# Side-chain substitutions in a minibinder against a DUF4397 protein

The starting design is an 82-residue minibinder that rests two helices and a short strand against its target, a DUF4397 domain-containing protein from Clostridium.

Target: MFRESLPNLSSKVRFINAVPGTPNIDIYTGGNLLKSNLAFGTISEYIDFAPGDYVIDIYPSGTYDTAIFSGTLTVIPNSYSTASLITNNSELSFFVLRDTASKASLDISFLRFINLSPTSPLLSLSIRNRETLFDSVEYLETTGYYPLSPGIYNFTLSLSGATSISRTLSNVSLIPGEFETLYVVGVLNGEPEVGYILTRDGRQD

Starting design: DDDDSDEDIKKFIEYKIEILELAIKVLMDQGDFYTEEEAKKIIEDKRKEAFELLKKGMKRKNLDEFFFKIFKFAGFKRQRAQ

Computed backbone of the complex, before any changes:
């Protein structure tokens, strides 16, 4: 456990299971359990990490015989990161993002948008009565943080190039002074059906 | 006539510039998107453009759209999985 008064001794990492059709997973490093029973379409809490290089091993929940994924994670000092387990070219991989370490003091919200839906080659996110916020975001691509007024939003998620395919993301709460990320996961018109994770990024005072 | 609408619009511009400063700082913290000199120039140029629009008689709605387009650009720096 690290204190904020100890400079550069504490970092945070959290995990997303974004692989459609996986069992729930257990996540280890060096034989130590980091997170148990992480379901598809869910995100863990931030876990404390000292800076350094780690080998992350992932098993079907309740097992420890054969890892379904083994990969490296580099933890940068004084950082917040999100490591998503995804499929790339028919193999499991990490998609790792650095989250903001900042907290806004202004009465404004920030939104980042990430396409983790392997059957959705280009996704767009729009606000009603305004232009598209994020246009044609590729699979395994993230935007930066976009400033928006705080409030409750109804977003339209659409597949670029297929005008008849859209979903409404209702009652999305953007909180003043917070940085949030909207992750799109799942299989468009498939199983598990496309869905999303909305989470606050960075420091959680 | 003390038309507070112009003074209110000036306060609106300054608030949006503060947000732009924060957005650029967030991008710089995530990578080497801008040097400090580039960031200062972007902020100064957009401040000047906003006040020029006000001088031309633009109202809060026009300035809101101006900043919406700027924030769309500032927030659209993209990263790919490695």

On binder helix 1, I19, L22 and V26 cover a patch that includes target I108, F110, Y145 and F179. On helix 3, F68, F71 and K72 surround target Y146. The strand's R78 and R80 form salt bridges with target E141 and E138, respectively.

Every structure and effect here is predicted, and nothing is measured. Each step modifies the current lead, initially the starting design, and only improvements carry forward.

## Step 1

Q: Is the interaction likely to be reinforced by I19L + D29N?

A: No, it is predicted to be undermined. In helix 1, I19 sits against target I108 and P147, while D29 grazes target R98 and S102. The variant cannot be placed reliably, so neither substitution can be singled out.

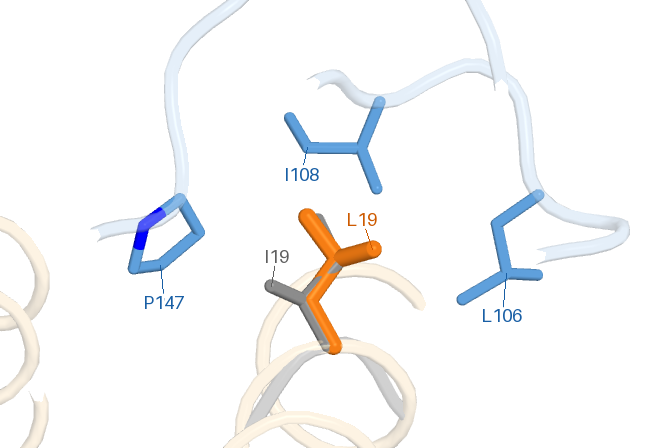
I19L, overlaid on the lead's pose near target L106, I108 and P147, with the old side chain gray, the new one orange and target residues blue. Dashes in these pictures mark polar contacts in a single prediction; the text goes by what most predictions agree on, which may be fewer bonds.

## Step 2

Q: If we make K77L + R80E, do we lose affinity?

A: Yes, predicted affinity falls, and no dependable pose emerges. Loop residue K77 only skims target G144, but R80 pairs with target E138. A glutamate could turn that attraction into repulsion, though K77L may also contribute.

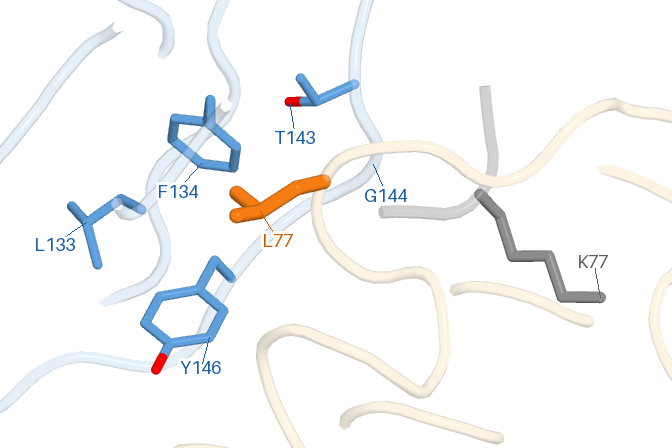
K77L, overlaid on the lead's pose near target L133, F134, T143, G144 and Y146.

## Step 3

Q: What consequence does G75A + A81Y have for binding?

A: Modelled binding becomes stronger, making this the current lead. In helix 3, A75 keeps glycine's backbone hydrogen bond to target G144 and adds contact with target Y146. Near the binder's end, Y81 retains contact with target F95 and hydrogen-bonds to the backbone of target F94. Alanine also suits helices better than glycine, but either substitution could account for the gain.

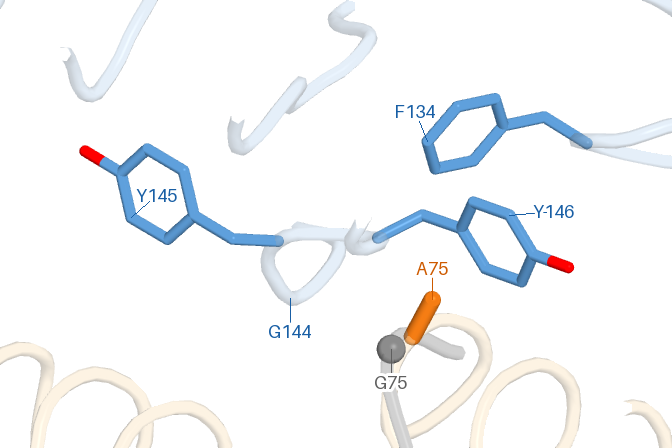
G75A beside target F134, G144, Y145 and Y146.

## Step 4

Q: Assume E18K + V26I is introduced. Is binding predicted to drop?

A: Yes, it is predicted to drop. In helix 1, residue 18 hardly reaches target L106 with either charge. I26 stays against target Y145 and F179 but trades T100 for F110, and binder K25 and Q30 lose hydrogen bonds to target S102 and R112. The extra bulk may displace the helix.

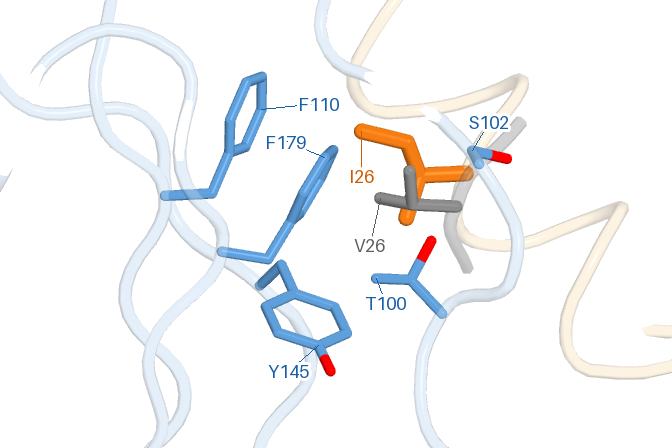
V26I among target T100, S102, F110, Y145 and F179.

## Step 5

Q: Does K25R make this a weaker binder?

A: No, computed binding is essentially unchanged. K25 in helix 1 hydrogen-bonds to target S102, whereas R25 finds no lasting partner. Binder D29 also loses its bond to that serine, suggesting these bonds contribute little here.

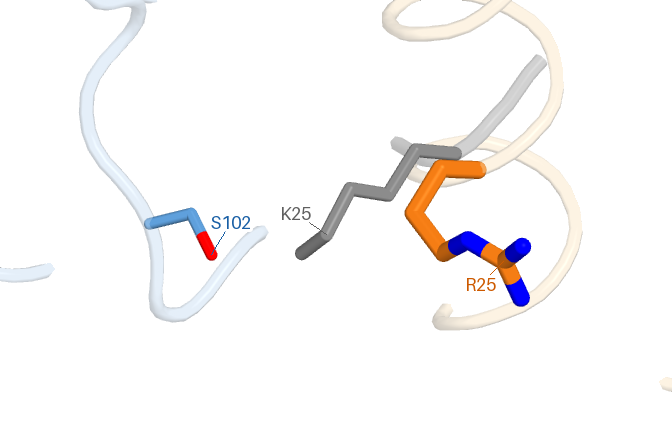
K25R near target S102.

## Step 6

Q: If we swap in G31N + Q79I, does the binder hold on any differently?

A: Yes, it is predicted to hold better and becomes the current lead. Loop residue 31 still just brushes target R98. In the strand, the marginal Q79 gives way to an isoleucine that lies against target L97 and T142 and pairs with the latter's backbone. Beta-branched residues favor strands, a plausible explanation, although I79 is not tested alone.

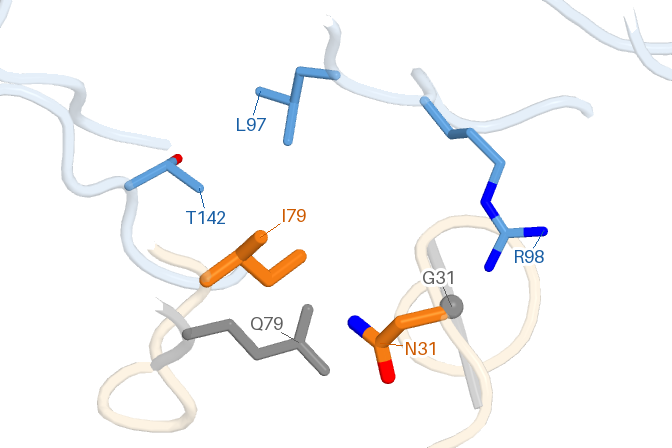
Q79I + G31N with target L97, R98 and T142.

## Step 7

Q: Is V26A likely to reinforce the interaction?

A: Yes, the predicted gain is large, and this becomes the current lead. Alanine keeps valine's contacts with target Y145 and F179 and adds T100. Along helix 1, I19 now reaches target F110 and L22 reaches target L106. The smaller side chain probably lets the helix settle closer, consistent with the setback involving isoleucine in step 4.

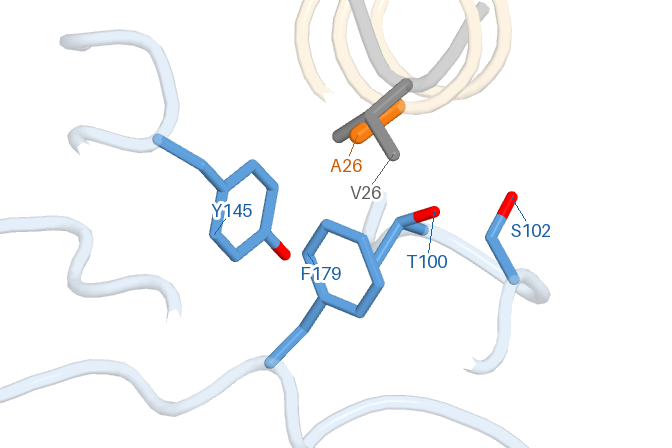
V26A among target T100, S102, Y145 and F179.

## Step 8

Q: Do we lose affinity with R78N + Y81V?

A: No, predicted affinity is kept. N78 gives up arginine's salt bridge to target E141 and hydrogen bonds to the target backbone, merely grazing T142. V81 loses tyrosine's contact with target F95. The contacts do not explain why these losses are tolerated.

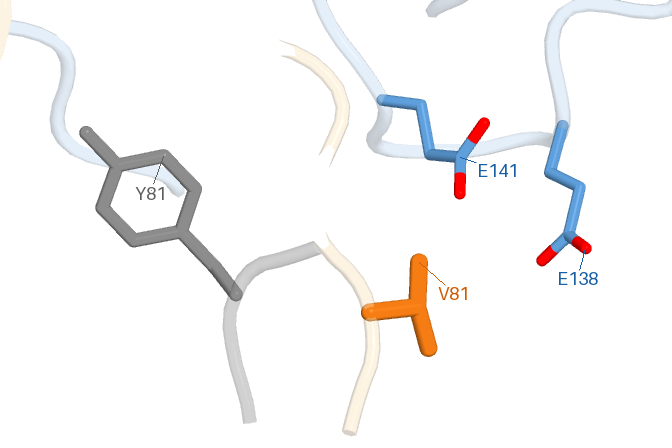
Y81V near target E138 and E141, with the old binder overlaid on the new pose.

## Step 9

Q: What does F68Y + R78G do to binding?

A: Predicted binding stays about the same. In helix 3, Y68 gains a hydrogen bond to target E131 but leaves target Y146, while G78 keeps none of arginine's contacts. Together with step 8, this suggests R78 is dispensable in this lead.

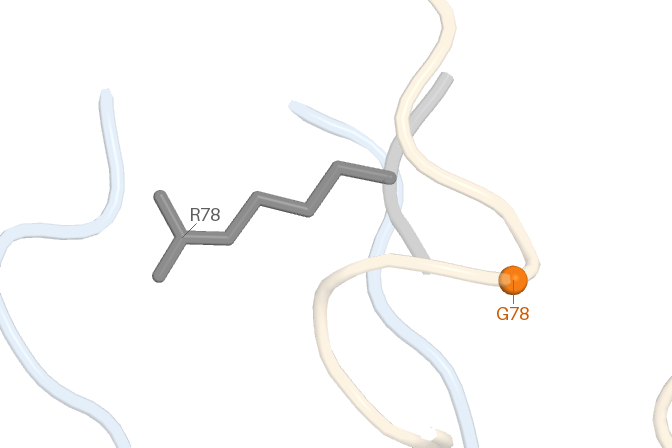
R78G, with the old binder overlaid on the new pose and no target residue close enough to draw.

## Step 10

Q: Suppose we introduce D29P + F76I. Is binding expected to drop?

A: Yes, it is expected to drop. D29 hydrogen-bonds to target T100, A101 and S102, whereas P29 offers only a backbone bond to target R98. Proline lacks the carboxylate and may distort helix 1. Residue 76 in helix 3 has no stable target contact either way, though an indirect effect remains possible.

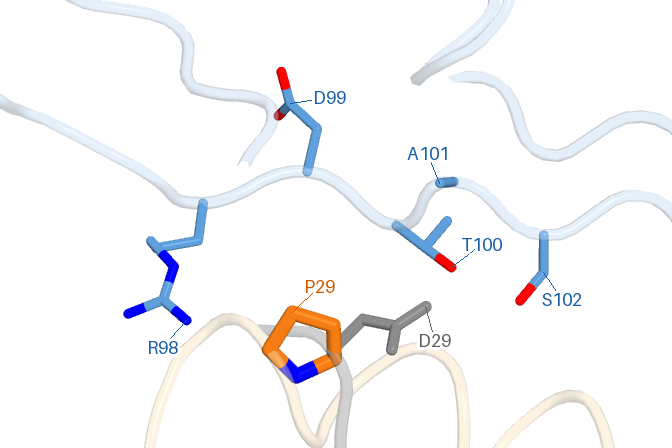
D29P beside target R98, D99, T100, A101 and S102.

## Step 11

Q: Does Y34E + I79Q weaken the binder?

A: Yes, predicted binding is far weaker. Loop residue 34 makes no sustained target contact in either form, and Q79 keeps isoleucine's backbone pairing with target T142. Binder F68 loses contact with target E131, which hardly explains so large a fall. Poorer strand preference or disturbed packing within the binder might contribute.

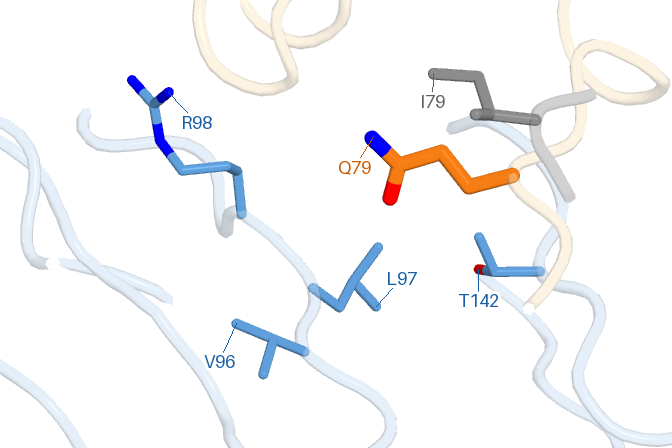
I79Q with target V96, L97, R98 and T142.

## Step 12

Q: Does the K11E + N31G variant hold the target any differently?

A: Not really; its modelled hold is much as before. Residue 11 in helix 1 stays off the interface, and residue 31 skims target R98 with or without a side chain.

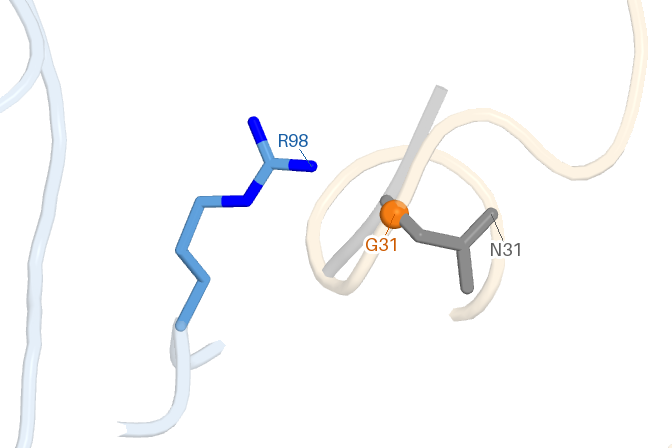
N31G near target R98.

## Step 13

Q: Is the interaction likely to be reinforced by A74F?

A: No, it is predicted to be left about as is. Like alanine, phenylalanine at this helix 3 position scarcely meets target G144, so the ring apparently finds little to cover.

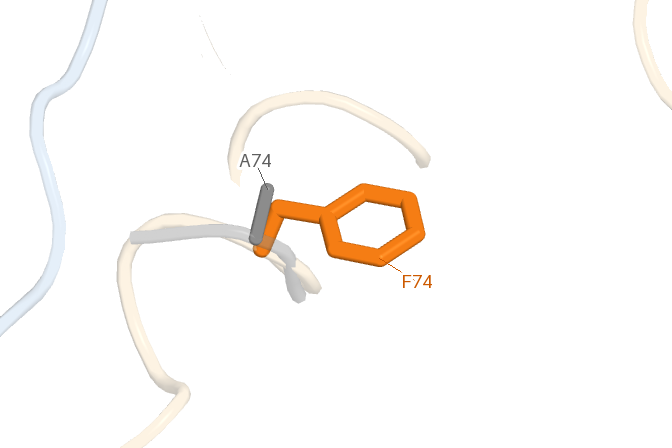
A74F, with no target residue near enough to show.

## Step 14

Q: If we make N31G + F76D, do we lose affinity?

A: No, predicted affinity rises, and this becomes the current lead. Residue 31 remains marginal, and neither F76 nor D76 steadily touches the target. Binder K72 gains a hydrogen bond to the backbone of target L133, while R78 loses its bond to target S136. Step 12 hints that F76D matters more than N31G, but the contacts offer no clear mechanism.

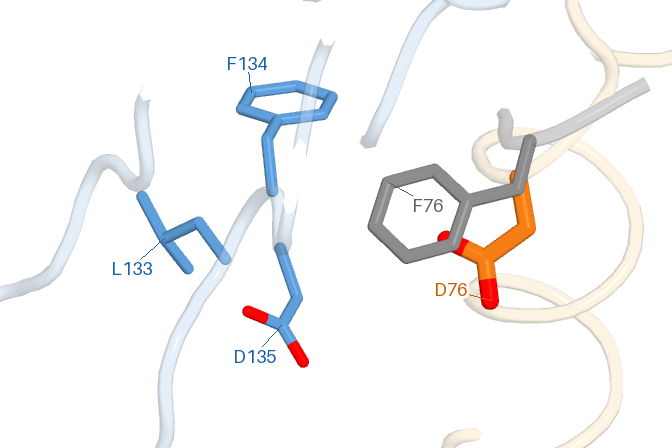
F76D near target L133, F134 and D135.

## Step 15

Q: What consequence does A75T + R78K have?

A: Computed binding becomes weaker. T75 keeps alanine's contacts, but binder F68 leaves target Y146. K78 exchanges arginine's contacts, including the salt bridge, for contact with target T142. Since earlier variants tolerate losing R78, threonine's poor fit in a helix is a reasonable but unproven suspect.

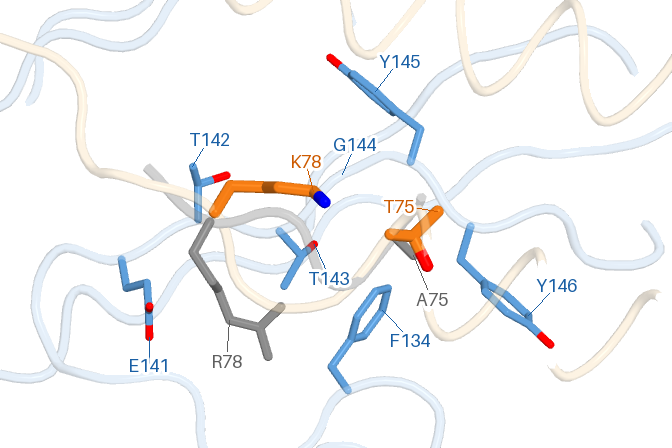
R78K + A75T with target F134 and E141 through Y146.

## Step 16

Q: Assume A50V + K77L is introduced. Is binding predicted to drop?

A: Yes, a drop is predicted. Residue 50 in helix 2 remains outside the interface, and L77 preserves lysine's backbone bond to target G144. Binder R80 loses packing against target E138, but the cause is unclear. As in step 2, K77L is not isolated.

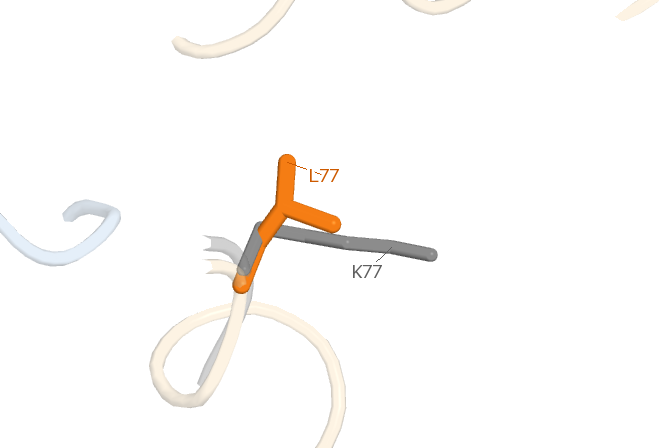
K77L, with no target residue within drawing range.

## Step 17

Q: Does A23Y make this a weaker binder?

A: Yes, it is predicted to be weaker. Both side chains at this helix 1 position only brush target F110 and Y145. However, binder A26 loses target T100, and F68 loses target E131 and Y146, suggesting that accommodating the ring shifts both helices.

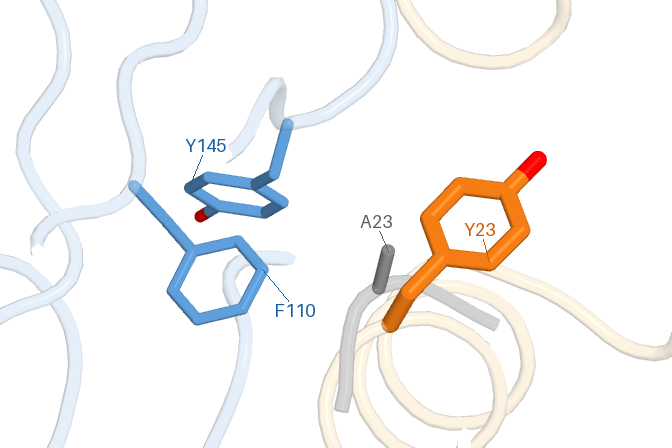
A23Y beside target F110 and Y145.

## Step 18

Q: If we swap in A23G, does the binder hold on any differently?

A: Not really; the predicted hold is similar. Glycine still grazes target F110, though no longer Y145, and binder Q30 loses its hydrogen bond to target R112. Position 23 seems to tolerate shrinking better than a bulky ring.

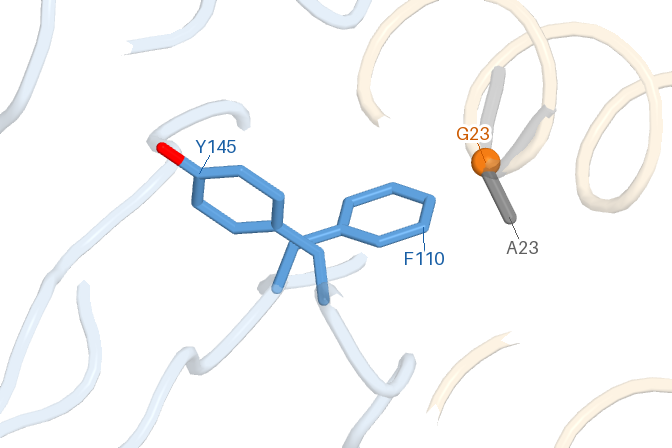
A23G beside target F110 and Y145.

## What the target wants

The best design is the lead from step 14, carrying V26A + G75A + F76D + Q79I + A81Y, with residue 31 back to glycine. Its interface is confidently modelled, and it is predicted to bind far better than the start.

Final design: DDDDSDEDIKKFIEYKIEILELAIKALMDQGDFYTEEEAKKIIEDKRKEAFELLKKGMKRKNLDEFFFKIFKFAADKRIRYQ

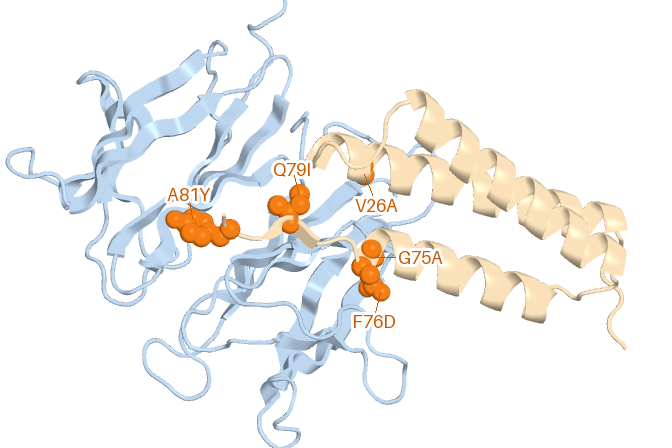
The final complex, with the target pale blue, the binder pale orange and side chains that differ from the start as orange spheres.

On helix 1, the predictions favor hydrophobic I19 and L22 around target F110, and a polar D29 facing the target's T100 to S102 loop. The clearest preference is for a small alanine at 26, against target T100, Y145 and F179.

On helix 3, the favored design surrounds target Y146 with aromatic F68 and F71, the long chain of K72 and a small A75, and places aspartate at 76. In the strand, hydrophobic, beta-branched I79 pairs with target T142 and positive R80 meets target E138, followed by aromatic Y81 against target F95. These preferences are less certain, resting on paired substitutions or contacts alone. R78 appears replaceable despite its salt bridge.

The predictions argue against bulk at 23 or 26. More tentatively, they disfavor leucine at 19 or 77, proline at 29, threonine at 75, glutamine at 79 and glutamate at 34 or 80.